Biochemist: The target is a VOC family protein from Actinomycetes: MTSALHPKLLVSDADAAIDFYAKTLGATPTIRVADDHGVVNHAELTLGTAVLALAQSVEEWGWHDPASLGGSPVLVTANVSDPDATADRMVQLGGELVIPVEDRPYGKRQGRVRDPFGHLWVISGDLREGAAHPS

The starting minibinder is: MIHYEVVVRLDTGKEIIIDIPVAPNKPLEEVFDVEVDGKSYRVEVKDGKAKLLTEDKSVTVELVKLN

Folding the sequences together gives this model.
């Protein structure tokens, strides 16, 4: 058994977030727990071996989404095969590009996106091979 | 807040644990729709107990009070 972390993101509309992360990150929804009022108390998506959890914000529990707070206290890194395509899908589906996707001097291709729920994502992948430099 | 955990155990060995905080003077009375890998279950929490409403002998549910 290897140590792992499973962040639980709080969002204003959990079903919209499940759909967004499935479409943008290619994550597979696996668990959804909702009450009779339609409030999603817990949901999980799988991305490779990682688990992304989320739930609808509930003010009386102290569970606040980033939009209601005017910002996010966390940055989440998503390691993906194609960071350009991933960031592009996030922006097309309502996200905001905060830092363009570029090759960085530390050997990764990265950008930063704020999703429609206010969460900040570092979208990271391998350096891109240049089309003008095939060898 | 009083923290309850609703625990759903599947015969696959999978356990789903949902933390439900409630105000101290409020009883926890809820029905949850639990979907796991395409299968759906209904779980009733009432009178300090969890009960699986879906007929499935291979699944157990439990309510745990943490504090």

Structural biologist: Every structure and outcome here is a computed prediction, with no laboratory measurement behind it.

Biochemist: What happens when the binder's proline 21 goes to alanine and aspartate 33 to asparagine?

Structural biologist: This variant is predicted to bind more tightly, and both mutations carry forward. In the binder's third strand, Asp33 sat near the target's Asp36, a like charge. Neutral Asn33 hydrogen-bonds to it instead, which plausibly helps. Ala21, in the second strand, keeps proline's contacts with the target's Trp61 but loses Trp63.

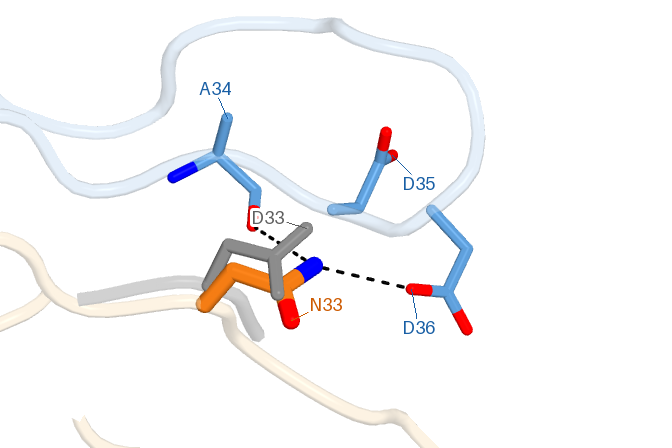
Aspartate 33 to asparagine, with the old side chain gray, the new one orange, and target Ala34, Asp35 and Asp36 blue. Only one of the repeated predictions is pictured each time, with dashes for its possible hydrogen bonds; the text counts only contacts that most of the models share.

Biochemist: What about isoleucine 16 to methionine with isoleucine 18 to threonine?

Structural biologist: Predicted binding is far weaker. These second-strand isoleucines rested against the target's Ile31 and Val33, and the variant cannot be placed reliably. Disturbing that hydrophobic patch is a likely cause.

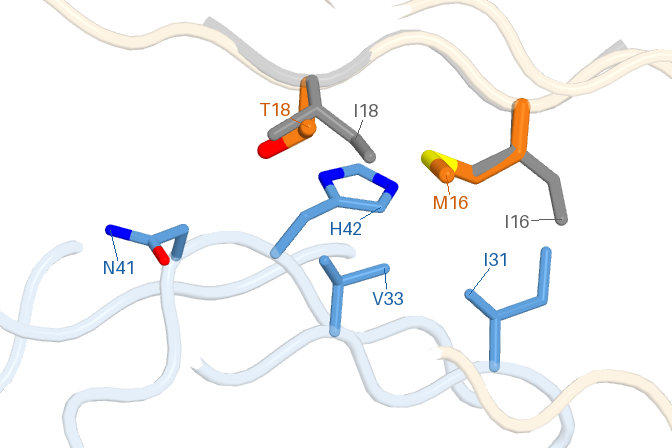
Isoleucine 16 to methionine and isoleucine 18 to threonine, near target Ile31 and Val33.

Biochemist: And alanine 21 to phenylalanine, plus lysine 51 to threonine?

Structural biologist: The pair is predicted to bind more tightly and becomes the best design so far. Phe21 gives up a backbone hydrogen bond to the target's Trp61 but lies against both Trp61 and Trp63, suitable partners for an aromatic ring. Position 51, in the fifth strand, makes no lasting target contact either way, so phenylalanine seems the likelier contributor.

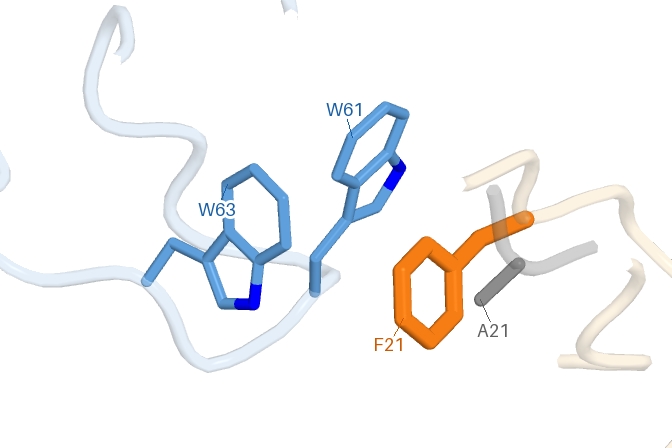
Alanine 21 to phenylalanine, beside target Trp61 and Trp63.

Biochemist: Suppose isoleucine 16 goes to leucine and phenylalanine 21 to glutamate.

Structural biologist: It is expected to bind much more weakly than the best design so far. Leu16 still meets the target's Ile31, while Glu21 keeps Trp61 but loses Trp63. A charge beside tryptophan may be costly, as may leucine's different shape.

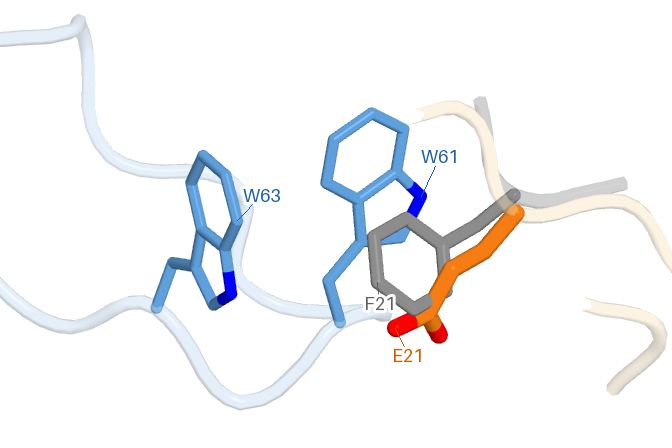
Phenylalanine 21 to glutamate, beside target Trp61 and Trp63.

Biochemist: How does isoleucine 16 to arginine fare with aspartate 19 to asparagine?

Structural biologist: It is predicted to bind far more weakly. Ile16 touched the target's Ile31, and second-strand Asp19 its Trp63. The new arrangement is too uncertain to interpret, though arginine seems a poor match for a hydrophobic spot.

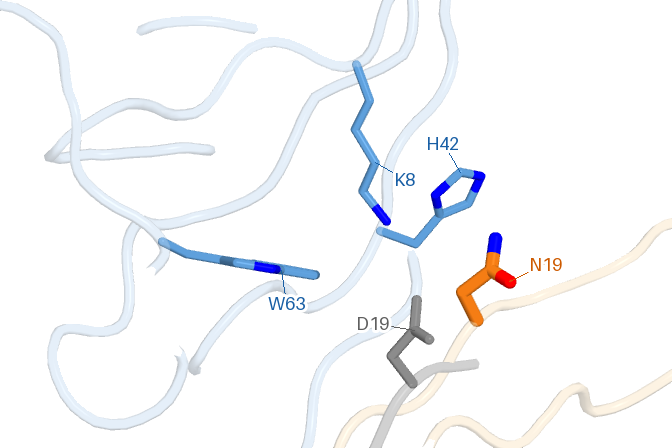
Aspartate 19 to asparagine, near target Lys8, His42 and Trp63.

Biochemist: And isoleucine 16 to arginine with isoleucine 17 to leucine?

Structural biologist: Again, modelled binding is much weaker. Arg16 keeps the target's Ile31 and adds a salt bridge to Glu44, while position 17, previously without steady contact, grazes His42. The binder's Lys14 loses Ile31. The salt bridge apparently cannot make up for what is disturbed.

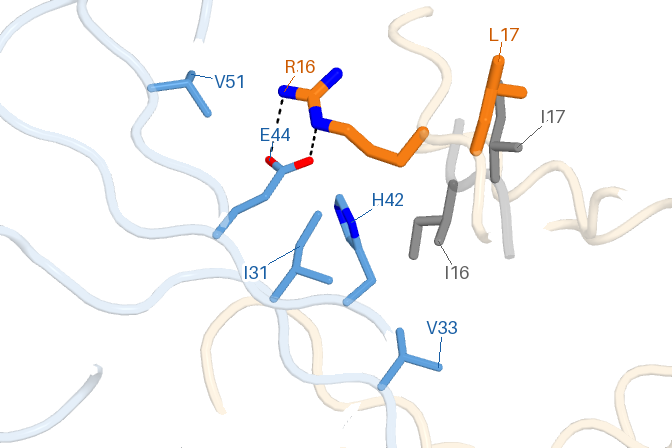
Isoleucine 16 to arginine and isoleucine 17 to leucine, near target Ile31, His42 and Glu44.

Biochemist: What of methionine 1 to glutamate with aspartate 19 to asparagine?

Structural biologist: Predicted binding is about the same, so neither is kept. Either residue at the binder's tip only brushes the target's Glu60 and Trp61. Asn19 retains Trp63 and adds a backbone hydrogen bond with the target's Asn41. Its tolerance here points to Arg16 in their earlier pairing.

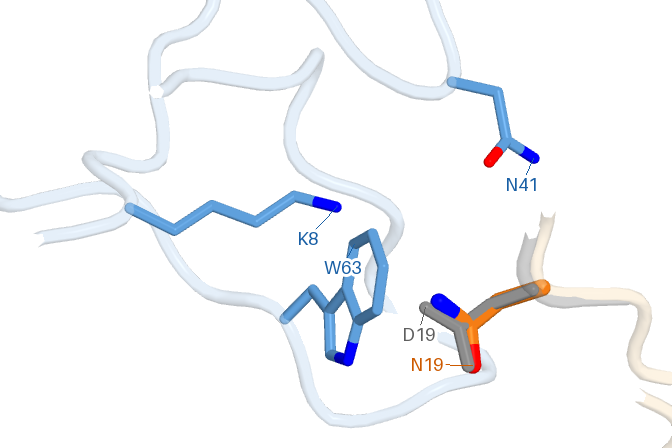
Aspartate 19 to asparagine, near target Lys8, Asn41 and Trp63.

Biochemist: Take phenylalanine 21 to methionine and asparagine 33 to isoleucine.

Structural biologist: Little changes in predicted binding. Met21 loses the target's Trp63 but regains the backbone bond to Trp61. Ile33 keeps the backbone pairing with the target's Ala34 but cannot hydrogen-bond to Asp36. The binder's Arg42 loses its salt bridge to Asp36 while its Glu35 gains one to Arg32, so the changes may offset each other.

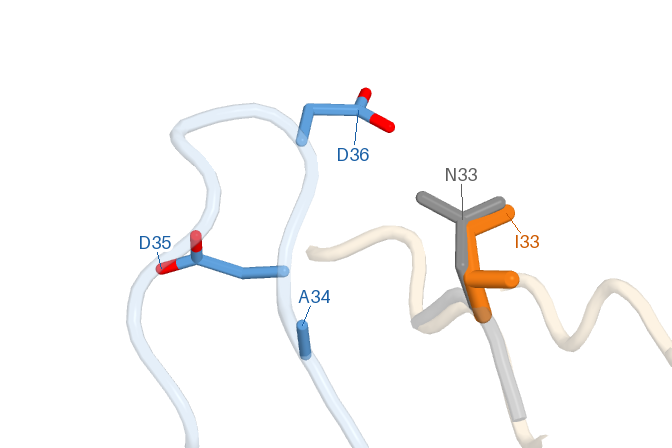
Asparagine 33 to isoleucine, beside target Ala34, Asp35 and Asp36.

Biochemist: What about lysine 14 to methionine and isoleucine 16 to valine?

Structural biologist: This is expected to bind about as tightly as the best design so far. Met14, in the second strand, has less contact with the target's Ile31 than lysine had, but Val16 holds on to it. Valine, like isoleucine, branches at its beta carbon, which may suit this strand position.

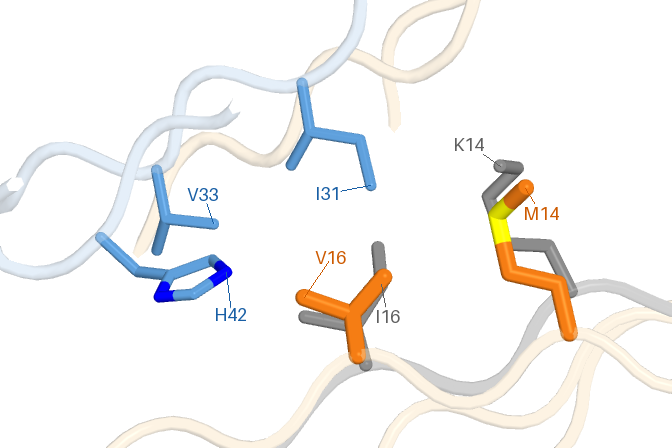
Lysine 14 to methionine and isoleucine 16 to valine, near target Ile31 and Val33.

Biochemist: And aspartate 19 to asparagine together with aspartate 37 to asparagine?

Structural biologist: The variant is predicted to bind more tightly, and both mutations are kept. Asn19 again adds its bond to the target's Asn41. Loop residue 37 pairs with the backbone of the target's Thr30 before and after. Since Asn19 brought no gain earlier, Asn37 or the combination may matter, perhaps by reducing negative charge near an acidic target surface.

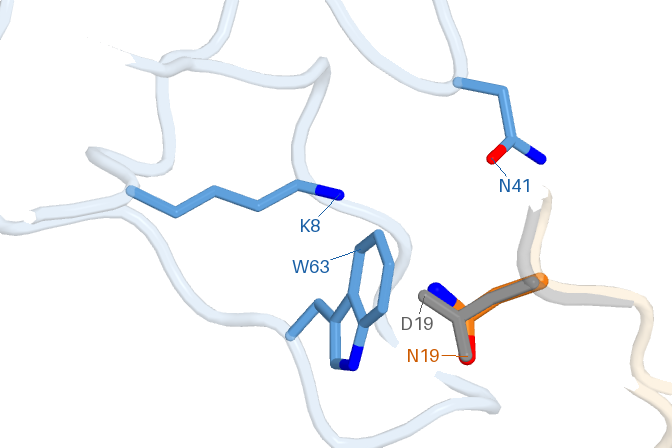
Aspartate 19 to asparagine, near target Lys8, Asn41 and Trp63.

Biochemist: What follows from glutamate 35 to threonine and asparagine 37 to aspartate?

Structural biologist: Much weaker binding is predicted. Third-strand residue 35 and residue 37 keep their backbone bonds to the target's Arg32 and Thr30. However, Asn19 loses the target's Asn41 and Trp63, and Lys14 loses a salt bridge that the best design so far makes to Glu44. Restoring the charge at 37 could hurt, as could removing the one near Arg32.

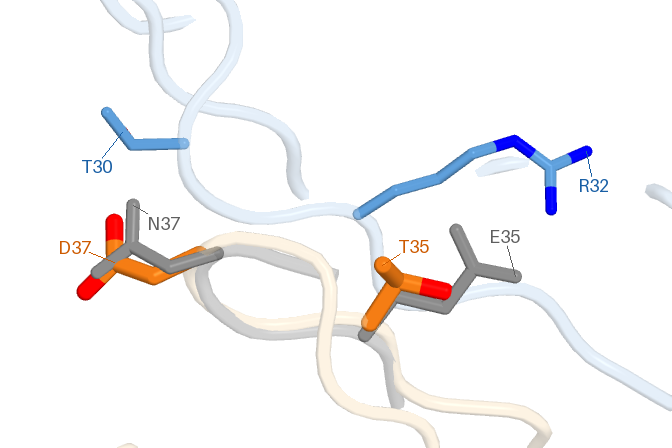
Glutamate 35 to threonine and asparagine 37 to aspartate, beside target Thr30 and Arg32.

Biochemist: How about isoleucine 16 to valine with arginine 42 to asparagine?

Structural biologist: That is predicted to bind more weakly. Val16 still touches the target's Ile31, but fourth-strand residue 42 forfeits its salt bridge to Asp36, which Asn33 also releases. Valine was tolerated before, so suspicion falls on losing arginine.

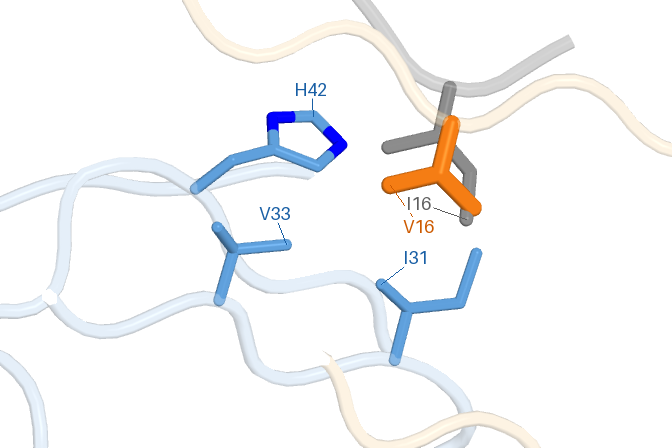
Isoleucine 16 to valine, near target Ile31, Val33 and His42.

Biochemist: And asparagine 19 to aspartate with valine 31 to leucine?

Structural biologist: The prediction shows no real change in binding. Asp19 keeps the target's Trp63 but drops the Asn41 bond, which thus seems dispensable. In the third strand, Val31 lay against the target's Asp36, whereas Leu31 only skims Ala34 through Asp36.

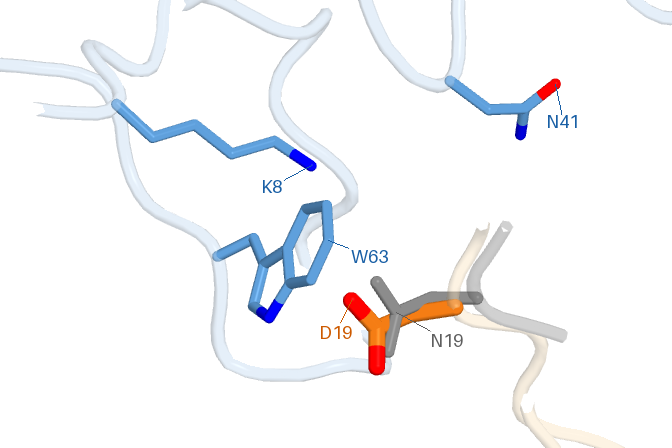
Asparagine 19 to aspartate, near target Lys8, Asn41 and Trp63.

Biochemist: What about lysine 14 to arginine and asparagine 33 to arginine?

Structural biologist: Expected binding stays roughly level. Arg14 preserves the salt bridge to the target's Glu44 but leaves Ile31. Arg33 keeps the Ala34 backbone pairing without bonding to Asp36. As with isoleucine, this suggests that avoiding negative charge at 33 matters more than asparagine's hydrogen bond.

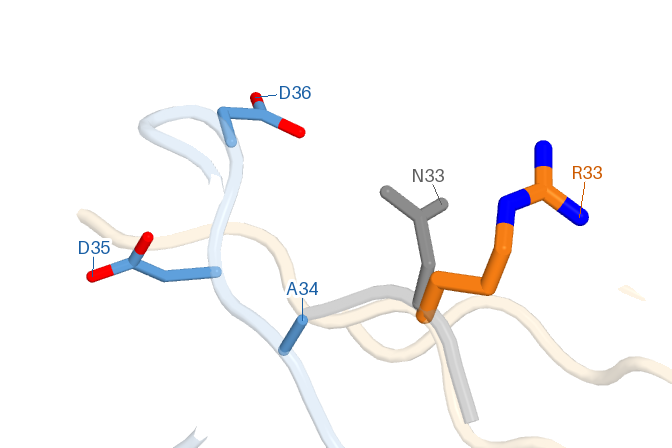
Asparagine 33 to arginine, beside target Ala34, Asp35 and Asp36.

Biochemist: Consider phenylalanine 21 to alanine with glutamate 35 to arginine.

Structural biologist: This variant is predicted to bind far more weakly. Arg35 keeps the backbone bond to the target's Arg32 but brings two positive charges together, probably at a cost. Ala21 still touches the target's Trp61, though its smaller surface may contribute to the drop.

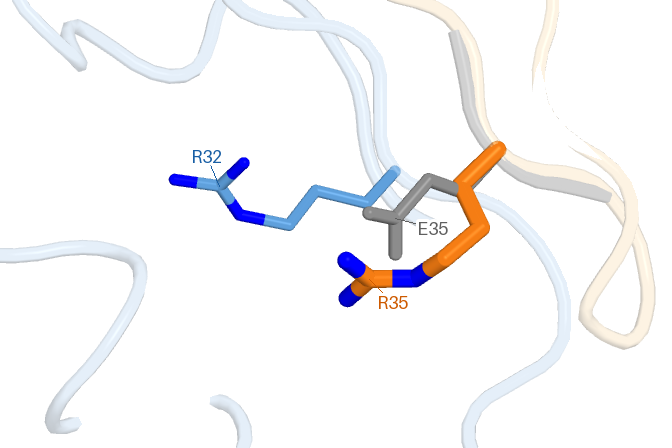
Glutamate 35 to arginine, beside target Arg32.

Biochemist: And phenylalanine 21 to glutamine with valine 36 to tyrosine?

Structural biologist: Modelled binding is essentially unchanged, so neither is kept. Gln21 stays against the target's Trp61 and adds a backbone bond to it, suggesting a ring is optional. Third-strand Tyr36 contacts the target's Ile31, as valine did.

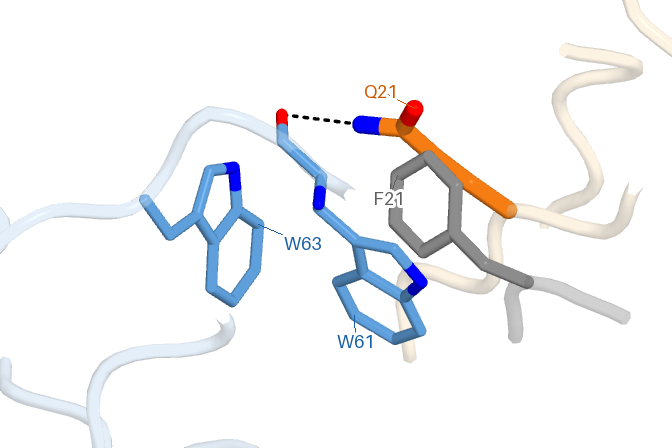
Phenylalanine 21 to glutamine, beside target Trp61 and Trp63.

Biochemist: Which design is best overall?

Structural biologist: The one carrying Asn19, Phe21, Asn33, Asn37 and Thr51. It has a confidently modelled interface and is predicted to bind far more tightly than the start: MIHYEVVVRLDTGKEIIINIFVAPNKPLEEVFNVEVNGKSYRVEVKDGKATLLTEDKSVTVELVKLN

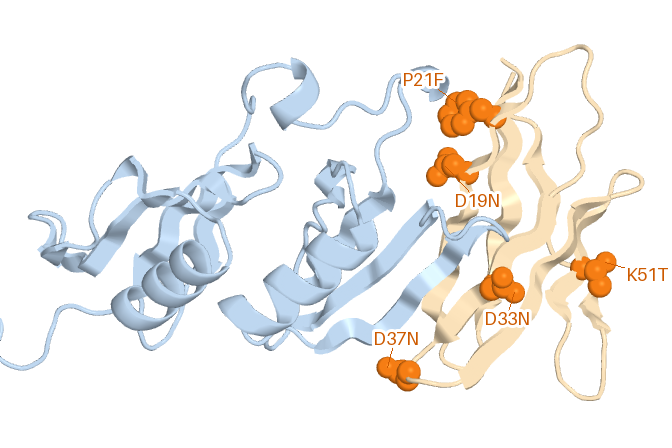
The final complex, with the target pale blue, the binder pale orange and side chains that differ from the start as orange spheres.

Biochemist: So what does this target want from a binder?

Structural biologist: The predictions favor backbone pairing from binder positions 33, 35 and 37 to the target's Ala34, Arg32 and Thr30. Alongside it, binder Ile16, Ile18, Phe32, Val34 and Val36 cover the target's hydrophobic Ile31 and Val33. Position 16 appears to want isoleucine or valine, as every variant with methionine, leucine or arginine there fell sharply. Position 21 favors a sizeable uncharged side chain against the target's Trp61.

For charge, the predictions favor keeping binder Arg42 near the target's Asp36 and binder Glu35 near its Arg32, while avoiding aspartate at 33 and probably 37, glutamate at 21 and arginine at 35. Because the mutations came in pairs, each individual preference remains an inference.